The binder covers a patch of Maeo_1037, a UPF0179 protein from Methanococcus aeolicus, where a short helix bearing two lysines runs through a loop into a strand. Leucines offer nonpolar surface beside a glutamate, and a neighboring segment adds another leucine and lysine.

Target sequence: MDKRITLIGSKIAKTGNEFIYCGVLEECSECRFKKICHDGLIVGKRYRIVSVRSAKHPCIAYGDGVKVIEVEPSNNFTILIESKKALEGLTLSHSDIQCNNILCKYYNLCHSEGMPEKYKIMELHEKIKCPKGNSLIKATVSTIN

Starting antibody Fv: VH: QVQLQESGPGLVKPSQTLSLTCTVSGYSFSSGWYWHWIRQHPGKGLEWIGSIFYEGDTYYNPSLKSLVTISADTSKNQFSLKLSSVTAADTAVYYCARDWDEEDHAYYMDVWGQGTTVTVSS VL: DIQMTQSPSSVSASVGDRVTITCRASQGINTKLAWYQQKPGKAPEPLIYEASTLQSGVPSRFSGSGSGTDFTLTISSLQPEDFATYYCQQARSWPPTFGQGTKLEIK

Structure prediction before any mutation:
């Protein structure tokens, strides 16, 4: 496992919590913690908090300050899959759902940027109401390797 | 009407490769989702062998000892099964089947071929 | 793999009888279960999917019920064409698995 030290907002700094790393903000350009916060994290990847240090530090992005955390990659993602493809335990090759509605609230779950070439279905959840009428199901998937 | 028909040799010698083809008529292979091979041993139940997804990915029953290969020829509207290194335990009726086309669930089989008997004998 | 166990292995019944066949999964499968009918010398044919939904064209004397691990197929008034072998199949978890079958014979 590839563990990293970073900082995150105090209110969400709790062991077991997960987050998606979204990259460096413009406001972080002059921050003395910039390197510690961001080095070694991959934009779009999910991380799980494994430990939290209690001291708060100021941060312009988090009004209640930040705490130092240790994180590890979480290989599990939530995506939308065509219901006809989906069976728990099945390994699928990634393919985007054909939809150009970039304003859809589900767009990022359907358009899976940063997904690996193959994934395994770990759990199927509820079907969603697709505005275009596609038969889609929410799934937790895991990267292979 | 959608019809599936298995074809291939009915007799295969031990250690050889069993090769079967499923011909799809009345429906395009590329319009389907999963396409399955299932077999039934004499006097026994059904065993799922494997499937091919219309885009080409293949999935095989991990409990089978034989080397399984499933492939498709979309220009002929066919998909095929190969079992290498067969033994007498591979004697069975072999079926191809379509995944349930008109439902939004995976791995139910709605259209089956008539079946073809394959005997493996020395 | 999820094991599917049917009971009884065989049943003898007369035309007009009510027949119940059971299928048990080794772990929960929600309602992800199909029933197939296979007449001698023929391929299996779908009867029921999602535990209780009849395939189009299947007579209403057939019904399915259950969720979780225990499922039943019921034929309310047996007809001559219903003498066949019946298989359940789970579609909850890859790989799909079948029960060993229940043979329904004329008494």
């Amino acid at each position: 496992m590839d563990k990293r030290i970073t900082l995150i907002g105090s209110k969400i700094a709790k062991t077991g919590n997960e987050f998606i790393y979204c990259g460096v903000l413009e406001e972080c350009s002059e921050c003395r913690f910039k390197k510690i916060c961001h080095d070694g994290l991959i934009v779009g990847k999910r991380y799980r908090i494994v430990s939290v240090r209690s001291a708060k530090h100021p941060c312009i992005a988090y009004g209640d300050g930040v705490k130092v955390i240790e994180v590890e990659p979480s290989n599990n993602f939530t995506i939308l899959i065509e219901s006809k493809k989906a069976l728990e335990g099945l390994t699928l090759s990634h393919s985007d759902i054909q939809c150009n509605n970039i304003l859809c609230k589900y767009y990022n779950l359907c358009h899976s940027e940063g997904m690996p070439e193959k994934y395994k279905i770990m759990e199927l959840h509820e079907k969603i109401k697709c505005p275009k009428g596609n038969s889609l199901i929410k799934a937790t998937v895991s990267t292979i390797n | 009407q959608v019809q599936l028909q298995e074809s291939g040799p009915g007799l295969v010698k031990p250690s050889q490769t069993l090769s079967l083809t499923c011909t799809v008529s009345g429906y395009s292979f590329s319009s389907g989702w999963y396409w399955h091979w299932i077999r039934q041993h004499p006097g026994k139940g059904l065993e799922w062998i494997g499937s091919i997804f219309y885009e080409g990915d293949t999935y095989y029953n991990p409990s089978l000892k034989s080397l399984v290969t499933i492939s498709a020829d979309t220009s002929k509207n066919q998909f095929s099964l190969k079992l290498s290194s067969v033994t007498a335990a591979d004697t069975a009726v072999y079926y191809c089947a379509r995944d349930w086309d008109e439902e939004d669930h995976a791995y139910y089989m709605d259209v089956w071929g008539q079946g073809t008997t394959v005997t493996v004998s020395s | 793999d999820i094991q599917m166990t049917q009971s009884p292995s065989s049943v003898s019944a007369s035309v007009g009888d009510r027949v119940t066949i059971t299928c048990r999964a080794s772990q929960g499968i929600n309602t992800k279960l199909a029933w197939y009918q296979q007449k001698p010398g023929k391929a299996p044919e779908p009867l029921i999917y999602e535990a209780s939904t009849l395939q189009s064209g299947v007579p209403s004397r057939f019904s399915g019920s259950g969720s979780g691990t225990d499922f039943t197929l019921t034929i309310s008034s047996l007809q001559p064409e219903d003498f066949a072998t019946y298989y359940c199949q789970q579609a909850r978890s890859w790989p799909p698995t079948f029960g060993q079958g229940t043979k329904l014979e004329i008494k």

Every structure and outcome here is computed rather than measured. Binder residues carry H: or L: for the heavy or light chain, and target residues have no prefix. Numbering is sequential along each chain.

## Trial 1: H:D104Y and L:N30Q

In CDR-H3, H:Asp104 forms a salt bridge with Lys127 and a hydrogen bond with Ser135. L:Asn30, in CDR-L1, has no stable contact.

Against the target, this variant is predicted to perform worse than the starting design, which remains the incumbent. H:Tyr104 rests against Ser83, Lys127 and Ser135, while L:Gln30 finds no partner. Elsewhere, salt bridges form to Lys84 and Lys85, but H:Trp33, H:Tyr34 and H:Asp57 each lose a contact. Losing the charge pair with Lys127 may be the cost, though the two substitutions are not separated.

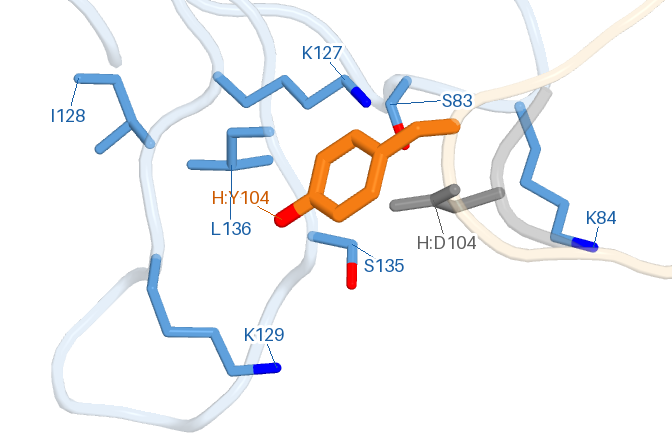
H:D104Y near Ser83, Lys127 and Ser135, with the old side chain gray, the new one orange and target residues blue. These views use one predicted model apiece and draw its polar contacts as dashes; the text counts only contacts that most of the models share.

## Trial 2: H:D104A

Alanine removes the carboxylate with which H:Asp104 engages Lys127 and Ser135.

The binder bearing H:D104A slightly underperforms the incumbent in the prediction. Both interactions go, but backbone hydrogen bonds now join H:Ala104 to Lys84 and L:Arg92 to Glu88, and H:Tyr107 reaches Leu90. These may offset much of the loss.

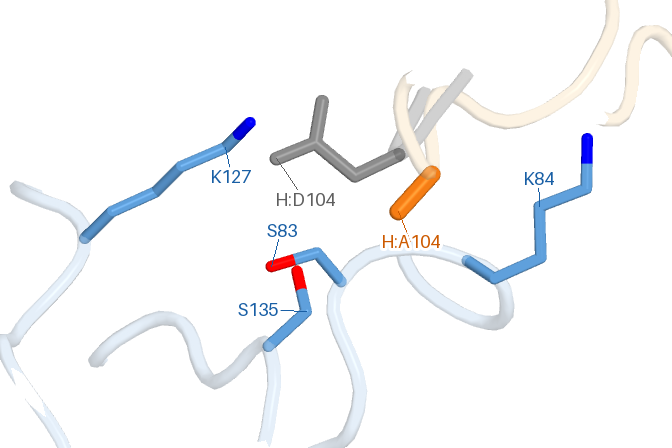
H:D104A with Ser83, Lys84, Lys127 and Ser135.

## Trial 3: H:E103G and L:N30R

H:Glu103, in CDR-H3, only grazes Lys84, and L:Asn30 has no lasting partner.

Taken together, the substitutions appear to favor predicted binding slightly, and both enter the incumbent. H:Gly103 still just brushes Lys84, while L:Arg30 lightly meets Glu123 and Leu124. Glycine may relax the loop, or the long, positive arginine may be drawn toward Glu123, but such faint contacts settle neither explanation.

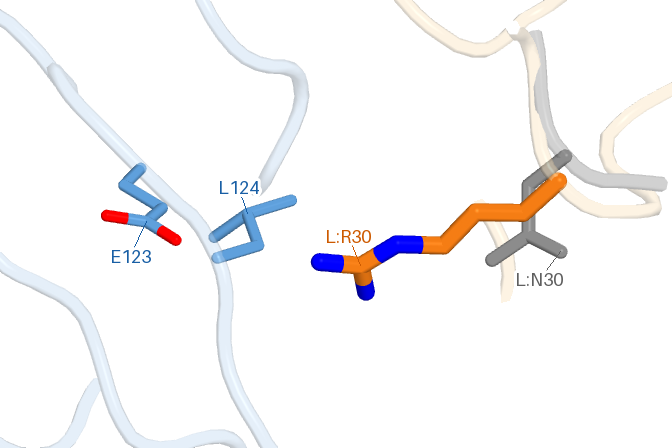
L:N30R with Glu123 and Leu124.

## Trial 4: H:Y107Q and L:R30N

In the incumbent, H:Tyr107 of CDR-H3 lies against Leu87 and Leu90, and L:Arg30 skims Glu123 and Leu124.

With these two substitutions, predicted affinity falls sharply. The binder cannot be placed reliably, so no new contacts can be read. Polar glutamine is probably a poor replacement for an aromatic ring against two leucines, although the return to L:Asn30 may contribute.

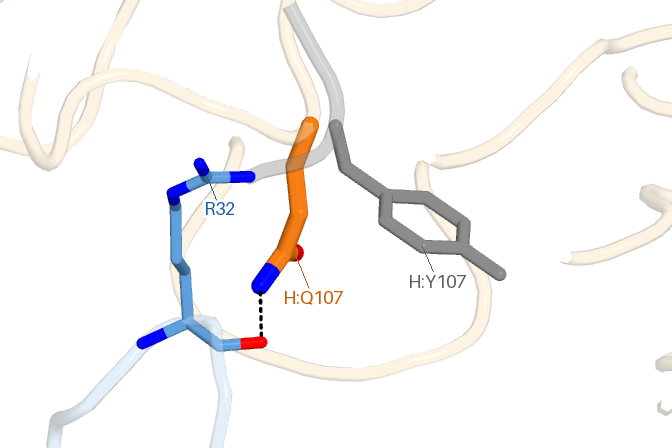
H:Y107Q with target Arg32, the old binder superimposed on the new pose.

## Trial 5: H:D104S and L:R30N

H:Asp104 sits against Lys127, pairs with its charge and hydrogen-bonds to Ser135. L:Arg30 lies at the fringe, by Glu123 and Leu124.

Swap in H:D104S and L:R30N, and the design ends up a far weaker binder in the model, with no dependable pose. Serine cannot keep the salt bridge, yet alanine loses it at little cost in trial 2. The accompanying L:R30N, or the glycine now at H:103, may therefore matter too.

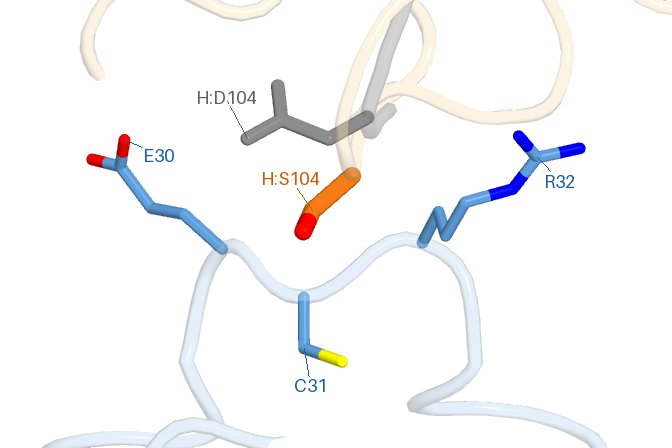
H:D104S with target Glu30, Cys31 and Arg32, the old binder overlaid on the new pose.

## Trial 6: H:D104K and L:R30N

Lysine reverses the charge of H:Asp104, the partner of Lys127, while asparagine again replaces the arginine beside Glu123 and Leu124.

The flag on this pair is a large predicted affinity loss. The binder's placement is uncertain. Repulsion between H:Lys104 and Lys127 is plausible, but trials 4 to 6 all share L:R30N, so none isolates its heavy-chain substitution.

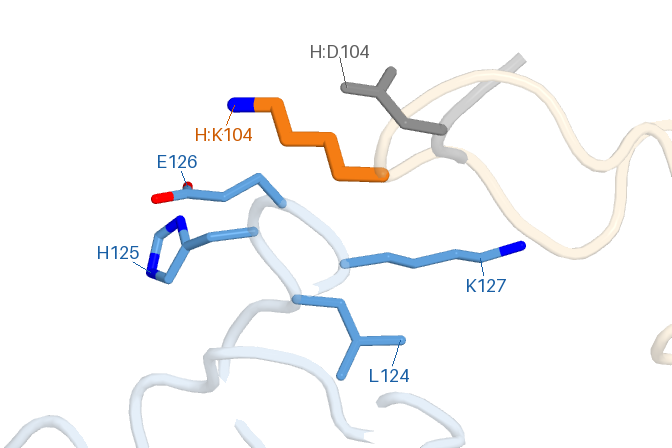
H:D104K with Leu124, His125, Glu126 and Lys127, the old binder aligned to the new pose.

## Trial 7: L:W94F

L:Trp94, in CDR-L3, covers Leu87, Gly89 and Leu90, and its backbone hydrogen-bonds to that of Glu88.

Against the target, the L:W94F variant is predicted to perform better than the incumbent, and takes its place. Phenylalanine keeps all these contacts, and H:Asp104 gains a backbone hydrogen bond to Lys127. The smaller ring may fit the nonpolar patch more comfortably, though its unchanged partners do not explain the gain.

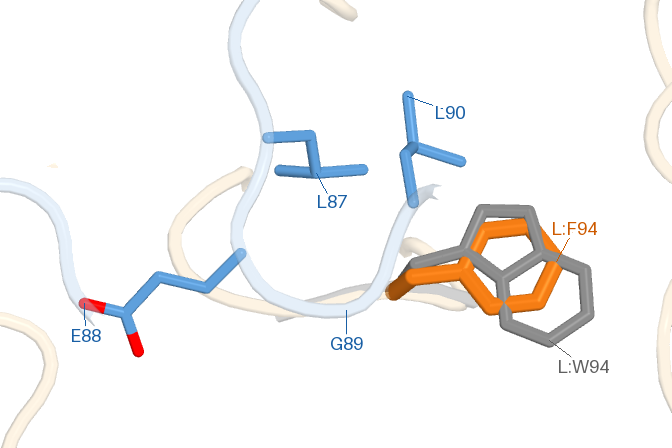
L:W94F with Leu87, Glu88, Gly89 and Leu90.

## Trial 8: H:D104F and H:A106I

H:Asp104 holds Lys127 through packing, a salt bridge and a backbone hydrogen bond. Nearby, H:Ala106 makes only glancing contact with Ser83 through Ala86.

The binder bearing both substitutions is computed to underperform the incumbent by a wide margin, and no trustworthy pose emerges. Phenylalanine removes the charge pair, and branched isoleucine may crowd the helix. Either or both could be responsible.

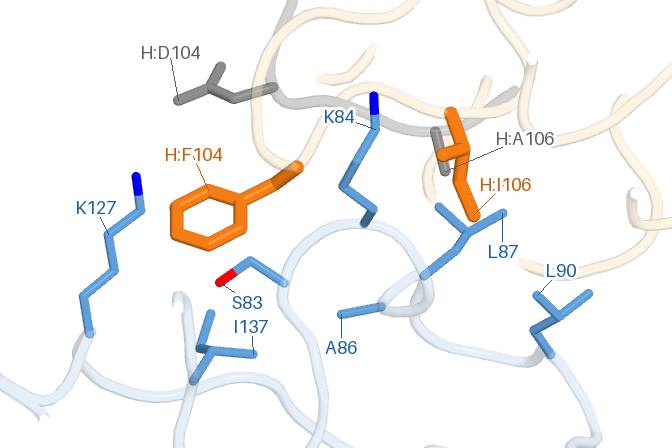
H:D104F and H:A106I with Ser83, Lys84, Ala86, Leu87 and Lys127, the old binder superimposed on the new pose.

## Trial 9: L:R92E

L:Arg92, in CDR-L3, lies along Glu88 and forms a salt bridge with it.

Taken on its own, L:R92E appears to disfavor predicted binding strongly. The modelled complex is too uncertain to show new contacts. The likely cause is that an attractive pair becomes two negative charges facing each other.

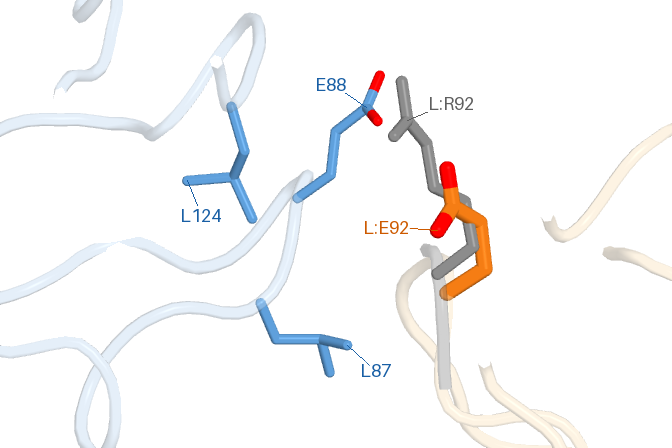
L:R92E with Leu87, Glu88 and Leu124.

## Trial 10: H:W100D and L:F94V

H:Trp100, in CDR-H3, hydrogen-bonds to Lys84 through its backbone. L:Phe94 covers Leu87, Gly89 and Leu90 and shares a backbone hydrogen bond with Glu88.

When the binder is modified through this pair, its expected affinity falls below the incumbent's. Both new residues keep the old contacts; L:Ser93 now meets Glu88, and H:Trp33 leaves Glu82. Valine may cover the leucines less fully than a ring, or tryptophan may help support CDR-H3.

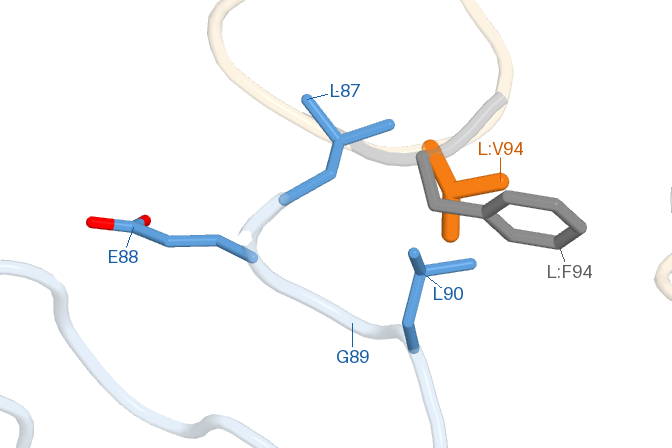
L:F94V with Leu87, Glu88, Gly89 and Leu90.

## Trial 11: H:D104Y

Tyrosine, this time alone, replaces the aspartate that engages Lys127 through both side chain and backbone.

Swap in H:D104Y and predicted binding ends up far weaker than the incumbent's. The tyrosine rests on Ser135 and gives up Lys127. H:Tyr59 gains packing against Thr91, while H:Trp33 loses Glu82. Here the loss belongs to one substitution, suggesting that a bulky neutral ring cannot stand in for the compact acid.

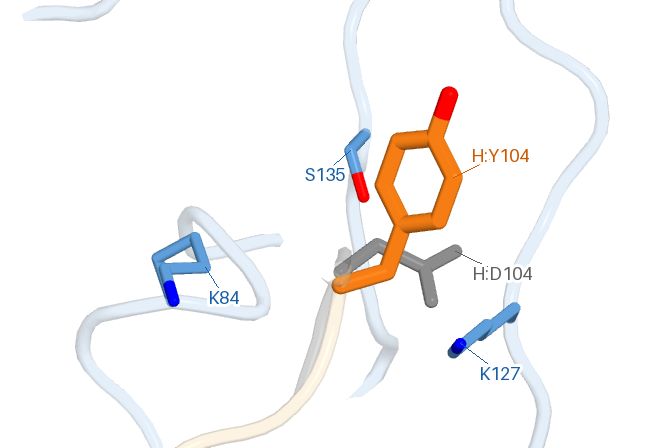
H:D104Y with Lys84, Lys127 and Ser135.

## Trial 12: H:A106P and L:K32W

H:Ala106 only skims Ser83 through Ala86, and L:Lys32, in CDR-L1, has no consistent contact.

The flag on this pair is a predicted affinity gain, and both join the incumbent. H:Pro106 nestles against Lys84, Ala86 and Leu87, and L:Trp32 against Leu124, although H:Asp104 loses its backbone bond to Lys127. Proline may fill space while stiffening the loop, and tryptophan may bury the leucine. Neither can be credited alone.

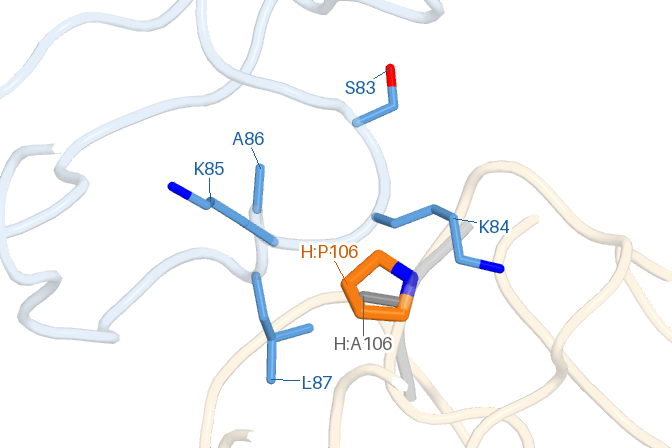
H:A106P with Ser83, Lys84, Lys85, Ala86 and Leu87.

## Trial 13: L:S93Y and L:F94W

In CDR-L3, L:Ser93 brushes Leu87 and Glu88, while L:Phe94 lies over Leu87, Gly89 and Leu90.

Against the target, this variant is predicted to perform worse than the incumbent. L:Tyr93 leans on Glu88, and L:Trp94 keeps phenylalanine's partners. L:Arg30 gains salt bridges to Glu88 and Glu123, and L:Trp32 reaches Ile137, but H:Pro106 loses Leu87 and H:Tyr107 loses Leu90. The larger rings may displace CDR-H3 from the leucines, a cost that added contacts at the rim apparently do not repay.

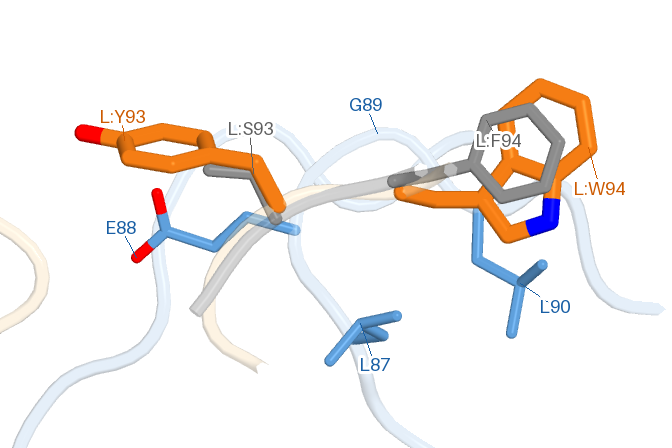
L:S93Y and L:F94W with Leu87, Glu88, Gly89 and Leu90.

## Trial 14: H:Y107V

Valine replaces H:Tyr107, which spans Leu87 and Leu90.

The binder bearing H:Y107V is predicted to underperform the incumbent badly. Valine reaches only Leu87, and packing is lost between H:Trp33 and Glu82, H:Asp104 and Lys127, and H:Pro106 and Leu87. New light-chain contacts with His125, Ile137 and Glu88 do not compensate. Nonpolar character alone seems insufficient here without the ring's reach.

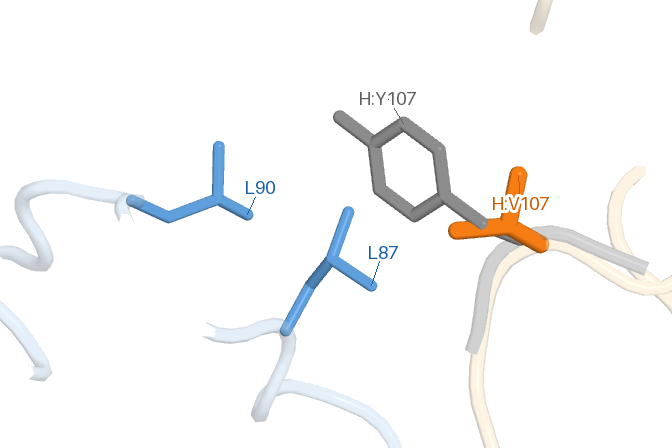
H:Y107V with Leu87 and Leu90.

## What the target asks of a binder

The best design is that of trial 12, carrying H:E103G, H:A106P, L:N30R, L:K32W and L:W94F. Its predicted binding is far better than the start's, and its interface is modelled with moderate confidence.

Final sequence: VH: QVQLQESGPGLVKPSQTLSLTCTVSGYSFSSGWYWHWIRQHPGKGLEWIGSIFYEGDTYYNPSLKSLVTISADTSKNQFSLKLSSVTAADTAVYYCARDWDEGDHPYYMDVWGQGTTVTVSS VL: DIQMTQSPSSVSASVGDRVTITCRASQGIRTWLAWYQQKPGKAPEPLIYEASTLQSGVPSRFSGSGSGTDFTLTISSLQPEDFATYYCQQARSFPPTFGQGTKLEIK

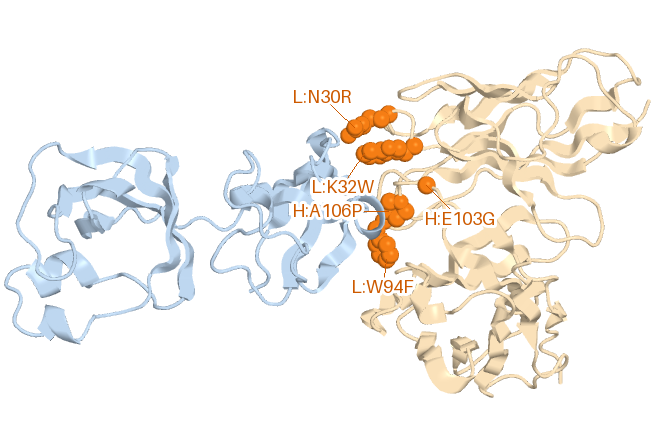
The whole final complex, with the target pale blue, the binder pale orange and side chains that differ from the start as orange spheres.

The predictions favor aromatic cover for Leu87 and Leu90, with tyrosine at H:107 and phenylalanine in preference to tryptophan at L:94. Around that patch they favor complementary charges: L:Arg92 for Glu88 and H:Asp104 for Lys127. H:Pro106 with L:Trp32, and more slightly H:Gly103 with L:Arg30, are supported only as pairs.

The CDR-H3 backbone holds Lys84, while H:Trp33, H:Tyr34, H:Phe53, H:Asp57 and H:Tyr59 line the stretch from Glu82 to Ser93, although no trial varies these five. The predictions argue against reversing the charge at L:92, placing bulky residues at H:104, shortening H:107, or enlarging L:93 and L:94 together.